Shaping a nanobody against a Clp protease ATP-binding subunit

The starting design is a 119-residue nanobody that sits against a mostly helical surface of its target, the ATP-binding subunit of an ATP-dependent Clp protease from Gammaproteobacteria. The target sequence may represent just one domain. All structures and outcomes here are computed, and none has been tested by experiment.

Target: MKTVLIIKGLRQKYEAHHDVRYTNKAIQAAVDLSVKYITDRHLPDKAIDVIDEAGAKTRLIAPSKRKKTINVSDIESVVAKIARIPEKNGF

Starting design: QVQLQESGGGLVQAGGSLRLSCAASGSISTALFTGWYRQAPGKLRELVAAILDTGRTLYADSVKGRFTISRDNAKNTVYLQMNSLKAEDTAVYYCNALYFLRGTFTWYWGQGTQVTVSS

Predicted starting complex, target first:
């Protein structure tokens, strides 16, 4: 079963809630990186939670500077935080 | 808060059928995602079937053509119809659901029901 298909089915709900758009590459990265680096959780939950967190982080930015598109680098930042990997060593 | 309860597990001969139920204390029609998972001893939990709020269904390759997920909104219940059961289907089966409530996406889990397939 492909977690990407599950996320695509939920995508519009998360986009509407967080007022963002996710690139297809960001969605694939959420699956791939959560599999590789988030070992204390399971699919599909962990990849969906990464998507949620990435969208939620935009609300911490002033509205005038808030980006509307979540890309692979945003996903990498979230996964690094969850997996407790120092961001300077990143992905 | 939503509570989920699985039922319908039991002992069945290979080739037989079983229907599992996942009853929700809240409206199941508002669940964004409901999934059936299984975990055999010594193995990782795996998703076997899912149904989205749109009604779209998804299946693991190992169960396609044998298992069917469905939803009855009037009964607040999601079902897993399991046909042509095999010994490798023996596991504890769990349901979960994803809700968007009060600005938050929240996962709820049932406690599991045992399915045992004898040869």
């Amino acid at each position: 079963m492909k977690t990407v298909l599950i996320i695509k089915g939920l995508r519009q709900k998360y986009e509407a809630h967080h007022d963002v758009r996710y690139t297809n590459k960001a969605i694939q990265a959420a699956v791939d990186l959560s599999v590789k680096y988030i070992t204390d959780r399971h699919l599909p939950d962990k990849a969906i939670d990464v998507i949620d967190e990435a969208g939620a982080k935009t609300r911490l930015i002033a509205p005038s500077k808030r980006k509307k598109t979540i890309n692979v680098s945003d996903i990498e930042s979230v996964v690094a935080k969850i997996a407790r990997i120092p961001e300077k060593n990143g992905f | 808060q939503v509570q989920l309860q699985e039922s319908g597990g039991g002992l069945v001969q290979a080739g037989g059928s079983l229907r599992l139920s996942c009853a929700a204390s809240g409206s199941i029609s508002t669940a964004l995602f409901t999934g059936w998972y299984r975990q055999a001893p010594g193995k990782l939990r795996e998703l076997v079937a899912a149904i989205l709020d749109t009604g779209r269904t998804l299946y693991a390759d190992s169960v396609k053509g044998r298992f069917t997920i469905s939803r009855d909104n009037a009964k607040n219940t999601v079902y897993l119809q399991m046909n042509s059961l095999k010994a490798e289907d023996t596991a504890v089966y769990y349901c979960n659901a994803l809700y968007f409530l009060r600005g938050t996406f929240t996962w709820y889990w049932g406690q599991g029901t045992q399915v045992t397939v004898s040869s």

Numbering runs sequentially along each chain, without an antibody scheme. The binder's CDR1 and CDR2 cover the target's first helix, with binder D53 forming a salt bridge to target K13. CDR3 reaches target Y14, H17 and the helix bearing D45, I48 and D49, while framework residues meet target M1, H42 and P44.

Q: Binder A50 has no lasting contact, F100 rests on target H17, and F105 lies against target K13, Y14 and H17. What do A50W, F100T and F105A do together?

A: The design ranks far worse than the start and is set aside. It cannot be placed reliably on the target. Losing the CDR3 rings or adding bulk at position 50 could each be responsible.

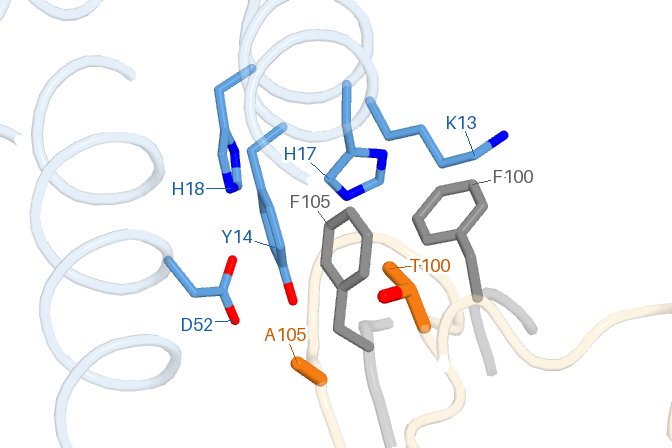
F105A and F100T near target K13, Y14, H17, H18 and D52, with old side chains gray, new ones orange and target residues blue. Dashes in these pictures mark polar contacts in a single prediction; the text follows the consensus of the predictions, so the two can differ.

Q: Binder W107 lies against target D45 and I48 and hydrogen-bonds to D49. How does W107Y fare?

A: It is a much poorer predicted binder, with no dependable placement, so the start stands. Tyrosine is also aromatic and can donate a hydrogen bond, but probably cannot match the breadth and geometry of tryptophan's indole.

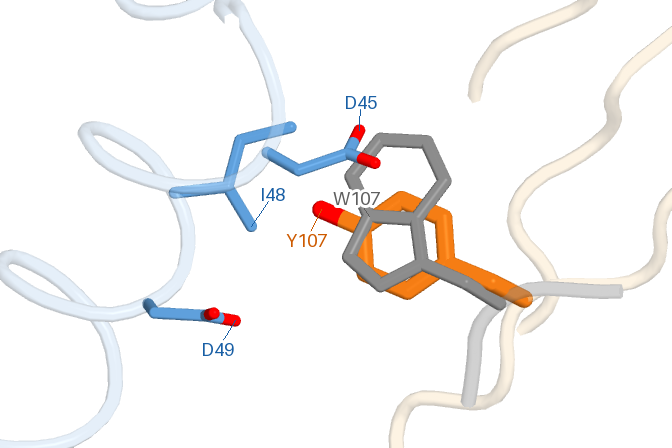
W107Y with target D45, I48 and D49.

Q: Binder R56, in CDR2, makes no persistent contact with the target. What follows from R56M?

A: The mutation is predicted to strengthen binding, and this becomes the best design so far. M56 just brushes target L5. A flexible, nonpolar side chain may suit that leucine better than a charged one, though so light a contact is a thin explanation.

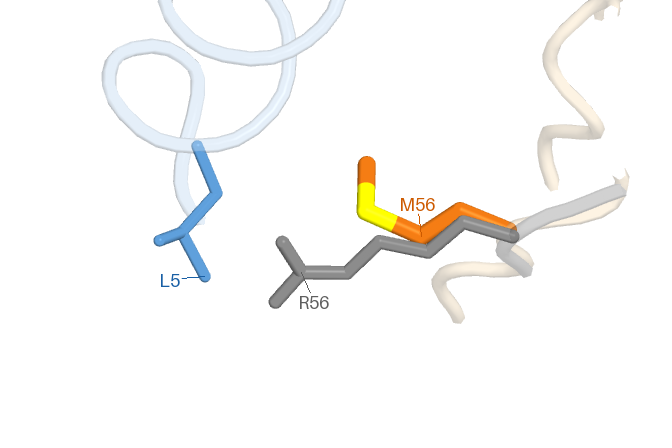
R56M with target L5.

Q: What happens when W107R replaces the binder tryptophan that meets target D45, I48 and D49?

A: Predicted binding is greatly diminished, and W107 stays. No trustworthy bound arrangement emerges. Although arginine could in principle pair with the aspartates, this result and the tyrosine one suggest that the indole's shape matters more than charge.

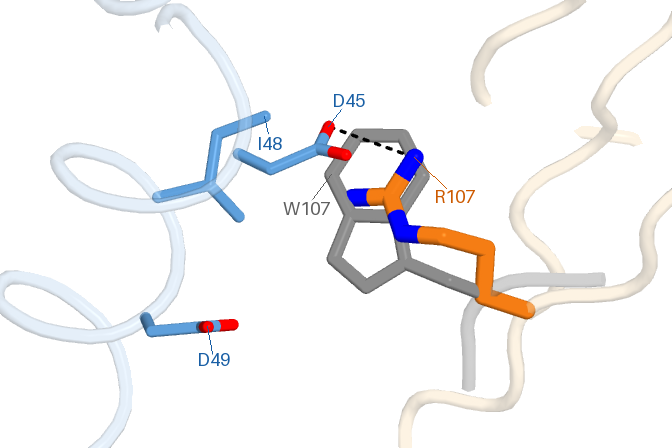
W107R with target D45, I48 and D49.

Q: Binder F33 sits against target I6 and P44, Y59 has no lasting contact, and N96 grazes target D45. How do F33I, Y59L and N96K compare with the best design so far?

A: Together they rank worse and are dropped. K96 gains a salt bridge to D45, but I33 only skims target I6, L10, P44 and I48, and L59 stays out of contact. Binder M56 settles onto target L5, while F105 leaves K13. Looser packing at 33 may outweigh the new charge pair, but the effects cannot be separated.

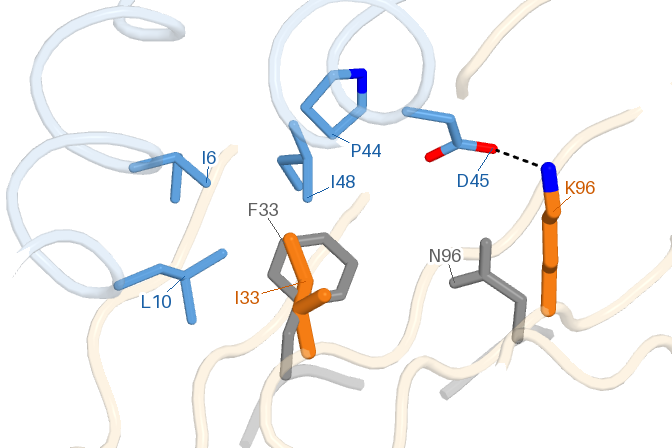
F33I and N96K with target I6, L10, P44, D45 and I48.

Q: Binder N96 makes only glancing contact with target D45. What is the effect of N96G?

A: It is predicted to destabilize the complex and is not kept. G96 has no steady contact, although binder W109 now meets D45. Asparagine may offer a useful polar partner for the aspartate, or glycine may loosen the base of CDR3.

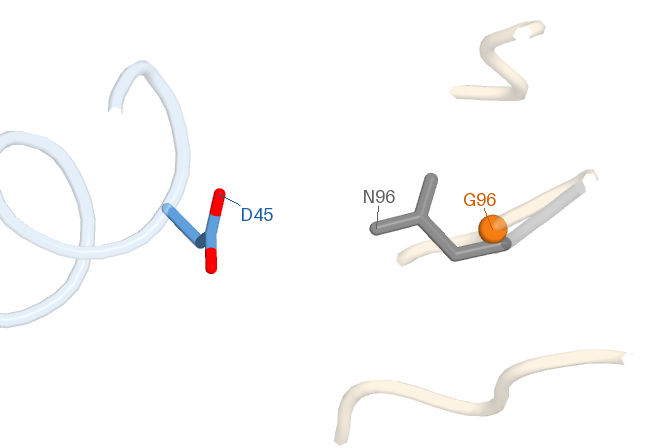
N96G with target D45.

Q: Binder F100 rests on target H17. Where does F100R rank?

A: About level with the best design so far, which is retained. R100 still lies against H17 and adds a hydrogen bond to it, while binder F105 loses target K13. The position apparently does not require an aromatic ring.

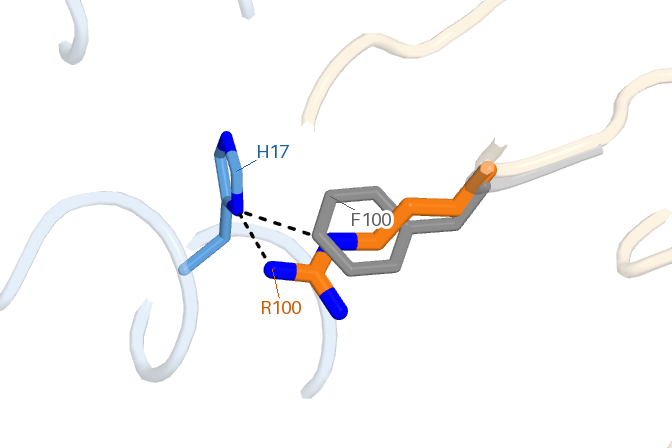
F100R with target H17.

Q: What about F100L, another replacement for the binder ring on target H17?

A: This is a better predicted binder and becomes the best design so far. L100 keeps the H17 contact, and binder F105 again leaves target K13. Compact leucine may fit the histidine more comfortably than phenylalanine or arginine, although the contacts alone do not explain the gain.

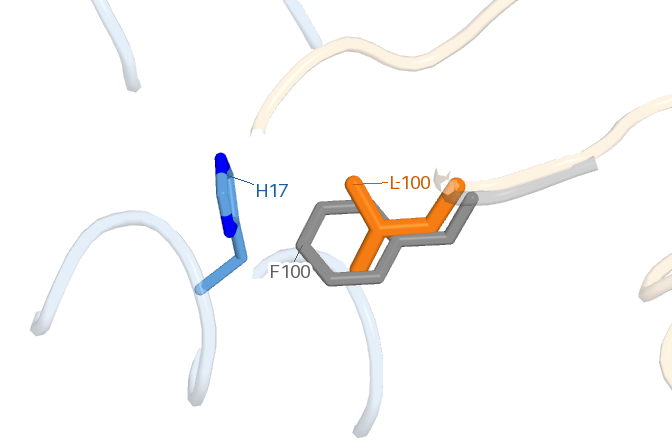
F100L with target H17.

Q: In the best design so far, binder Y59 grazes target K2, N96 hydrogen-bonds to D45, and F105 lies against Y14, H17 and D52. What comes of Y59E, N96S and F105L?

A: The combination ranks far worse and is discarded. It finds no reliable position on the target. Shortening residue 96 and removing the ring at 105 are both plausible causes, and a cost from E59 cannot be excluded.

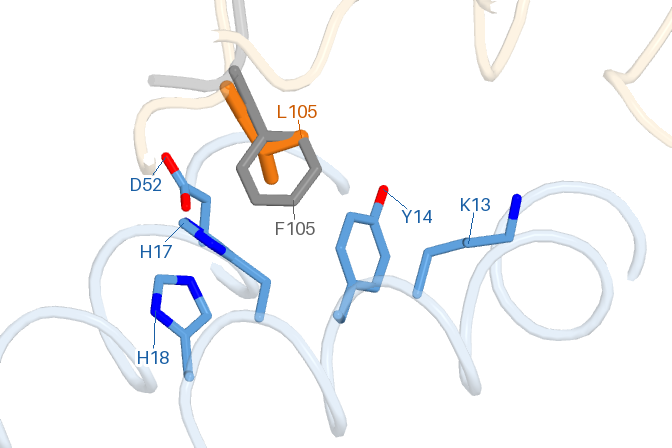
F105L with target K13, Y14, H17, H18 and D52.

Q: Binder T104, in CDR3, has no sustained target contact. What does T104A do?

A: Predicted binding is essentially unchanged, and T104 remains. Alanine also stays clear of the target, so this side chain probably contributes little.

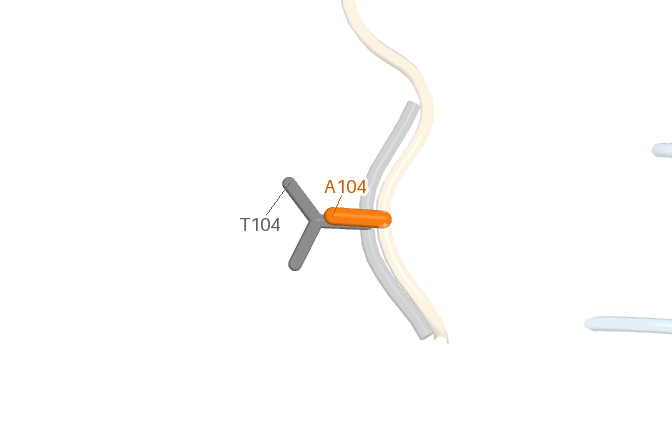
T104A, with no target residue close enough to draw.

Q: Binder F33 meets target I6 and P44, L58 covers K2, L5 and I6, and Y59 grazes K2. How do F33Y, L58V and Y59G fare?

A: They are predicted to boost binding, and all three carry into a new best design so far. Y33 keeps I6 and P44, V58 rests on I6 alone, and G59 still brushes K2. Binder Y37 gains contact with target H42. Keeping a ring at 33 while trimming CDR2 may let the binder seat better, but no single mutation can take the credit.

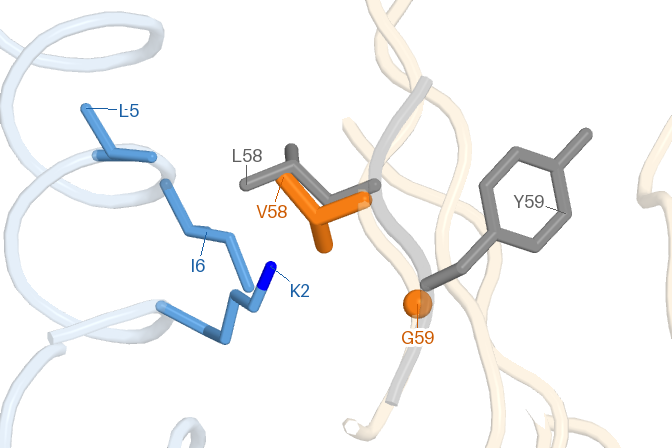
L58V and Y59G with target K2, L5 and I6.

Q: Binder Y33 lies on target I6 and P44, G59 brushes K2, and the backbone of G103 hydrogen-bonds to H17. What results from Y33N, G59D and G103E?

A: The complex is predicted to be much less stable, and the mutations are dropped. N33 meets target L10 instead, D59 gains a backbone hydrogen bond with K2, and E103 keeps its bond to H17 while leaning against it. Binder L47 and A50 now reach target I6, and L52 reaches L10, but Y37 loses H42 and its hydrogen bond to D45, and L47 leaves P44. The interface seems to shift, perhaps because the ring at 33 is gone.

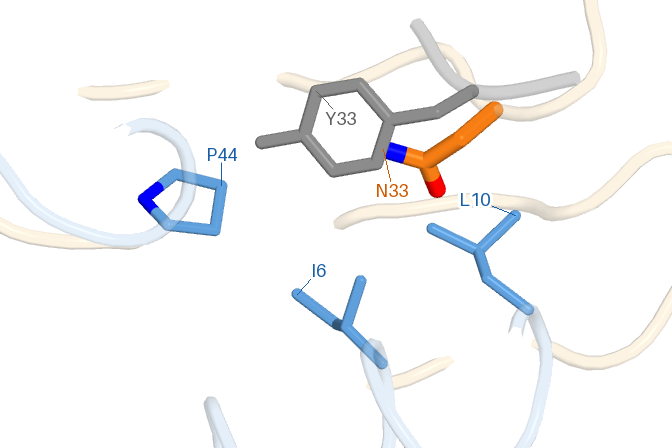
Y33N with target I6, L10 and P44.

Q: Binder L32 rests on target K13, D53 forms a salt bridge with that lysine, and V58 touches I6. How do L32R, D53G and V58F rank?

A: Far worse, so the best design so far is unchanged. R32 puts a positive charge against K13 just as G53 gives up the salt bridge, a likely double penalty. F58 covers target L5 and I6, and binder L52 gains L10. Binder R45 loses target H42, however, and binder D61 loses its salt bridge to K2.

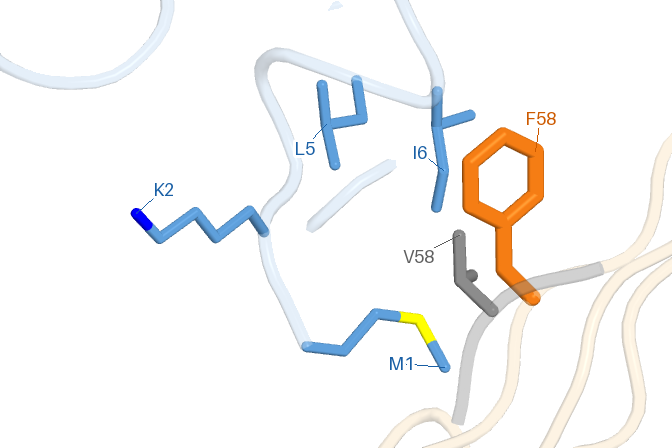
V58F with target M1, K2, L5 and I6.

Q: Binder T54, in CDR2, has no lasting contact with the target. What is the effect of T54S?

A: The ranking hardly moves, and T54 stays. Serine makes no steady contact either, so the lost methyl group appears unimportant.

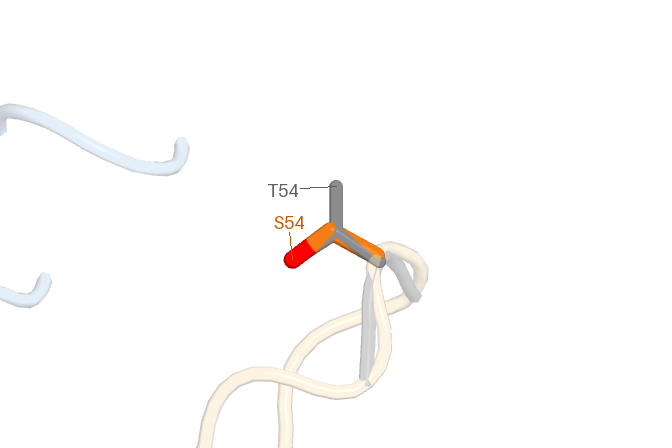
T54S, with no target residue near enough to show.

Q: Binder L32 touches target K13, D53 pairs with its charge, and F105 meets Y14, H17 and D52. What do L32V, D53E and F105L do?

A: They are predicted to weaken binding sharply and are not adopted. V32 touches target L10 and K13, and E53 preserves the salt bridge, but L105 keeps only Y14 and D52. Binder L52 gains target L10, while Y37 and W109 both lose H42. Suspicion falls on position 105, since every design lacking its ring ranks far worse, though that change is never tested alone.

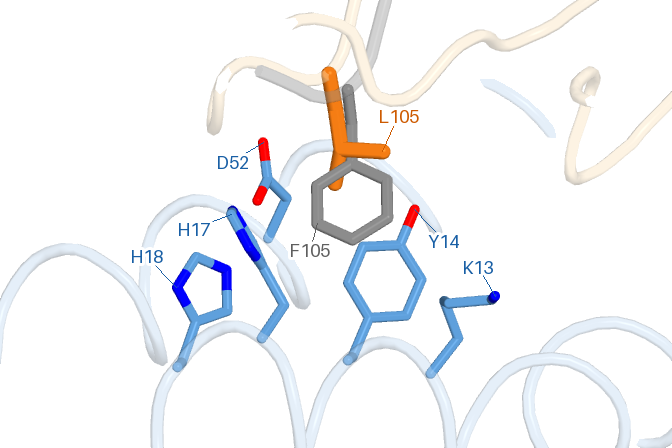
F105L beside target K13, Y14, H17, H18 and D52.

Q: Binder T104 still has no steady target contact. How does T104A fare now that Y33, V58 and G59 are present?

A: It again ranks about the same and is not carried forward. A104 stays out of contact, consistent with a side chain that plays little part in the interface.

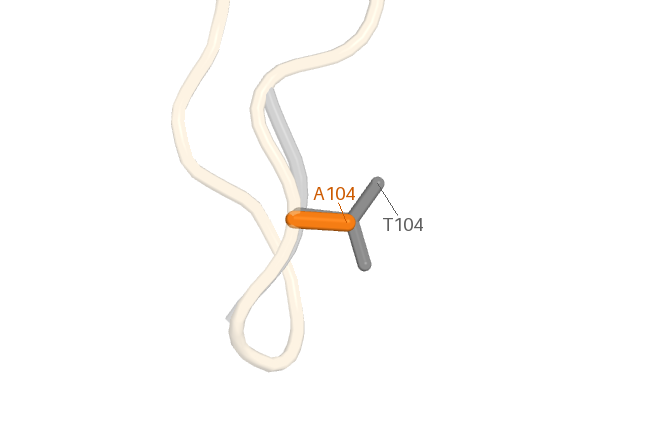
T104A, with no target residue within drawing range.

The best design overall carries F33Y, R56M, L58V, Y59G and F100L. It ranks far better than the start, and its interface is predicted with confidence.

Final design: QVQLQESGGGLVQAGGSLRLSCAASGSISTALYTGWYRQAPGKLRELVAAILDTGMTVGADSVKGRFTISRDNAKNTVYLQMNSLKAEDTAVYYCNALYLLRGTFTWYWGQGTQVTVSS

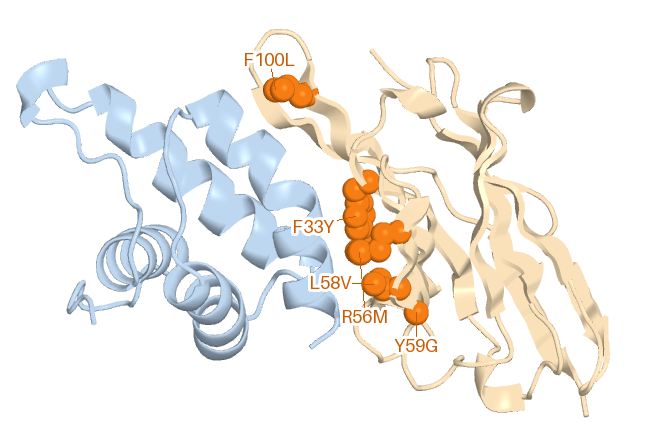
The whole final complex, with the target pale blue, the binder pale orange and side chains that differ from the start as orange spheres.

For this target, the predictions favor aromatic anchors on the binder. The clearest is tryptophan at 107, against target D45 and I48 and hydrogen-bonded to D49. Phenylalanine at 105, against target Y14, H17 and D52, and a ring at 33, over target I6 and P44, also appear important, though that evidence comes from combined mutations.

Around these anchors, the predictions favor binder leucine at 100 beside target H17, methionine at 56, and asparagine at 96 for target D45. Small residues at 58 and 59 do well alongside Y33. Binder D53 and D61 offer negative charges to target K13 and K2, and framework Y37, R45, L47 and W109 cover the patch around target H42 and P44. Binder positions 54 and 104 tolerate the small changes tried.

The predictions argue against replacing the binder's aromatic anchors with smaller or charged side chains, using glycine at 96, or bringing positive charge to target K13 while removing its acidic partner. Extra hydrogen bonds and salt bridges do not by themselves make a better predicted binder.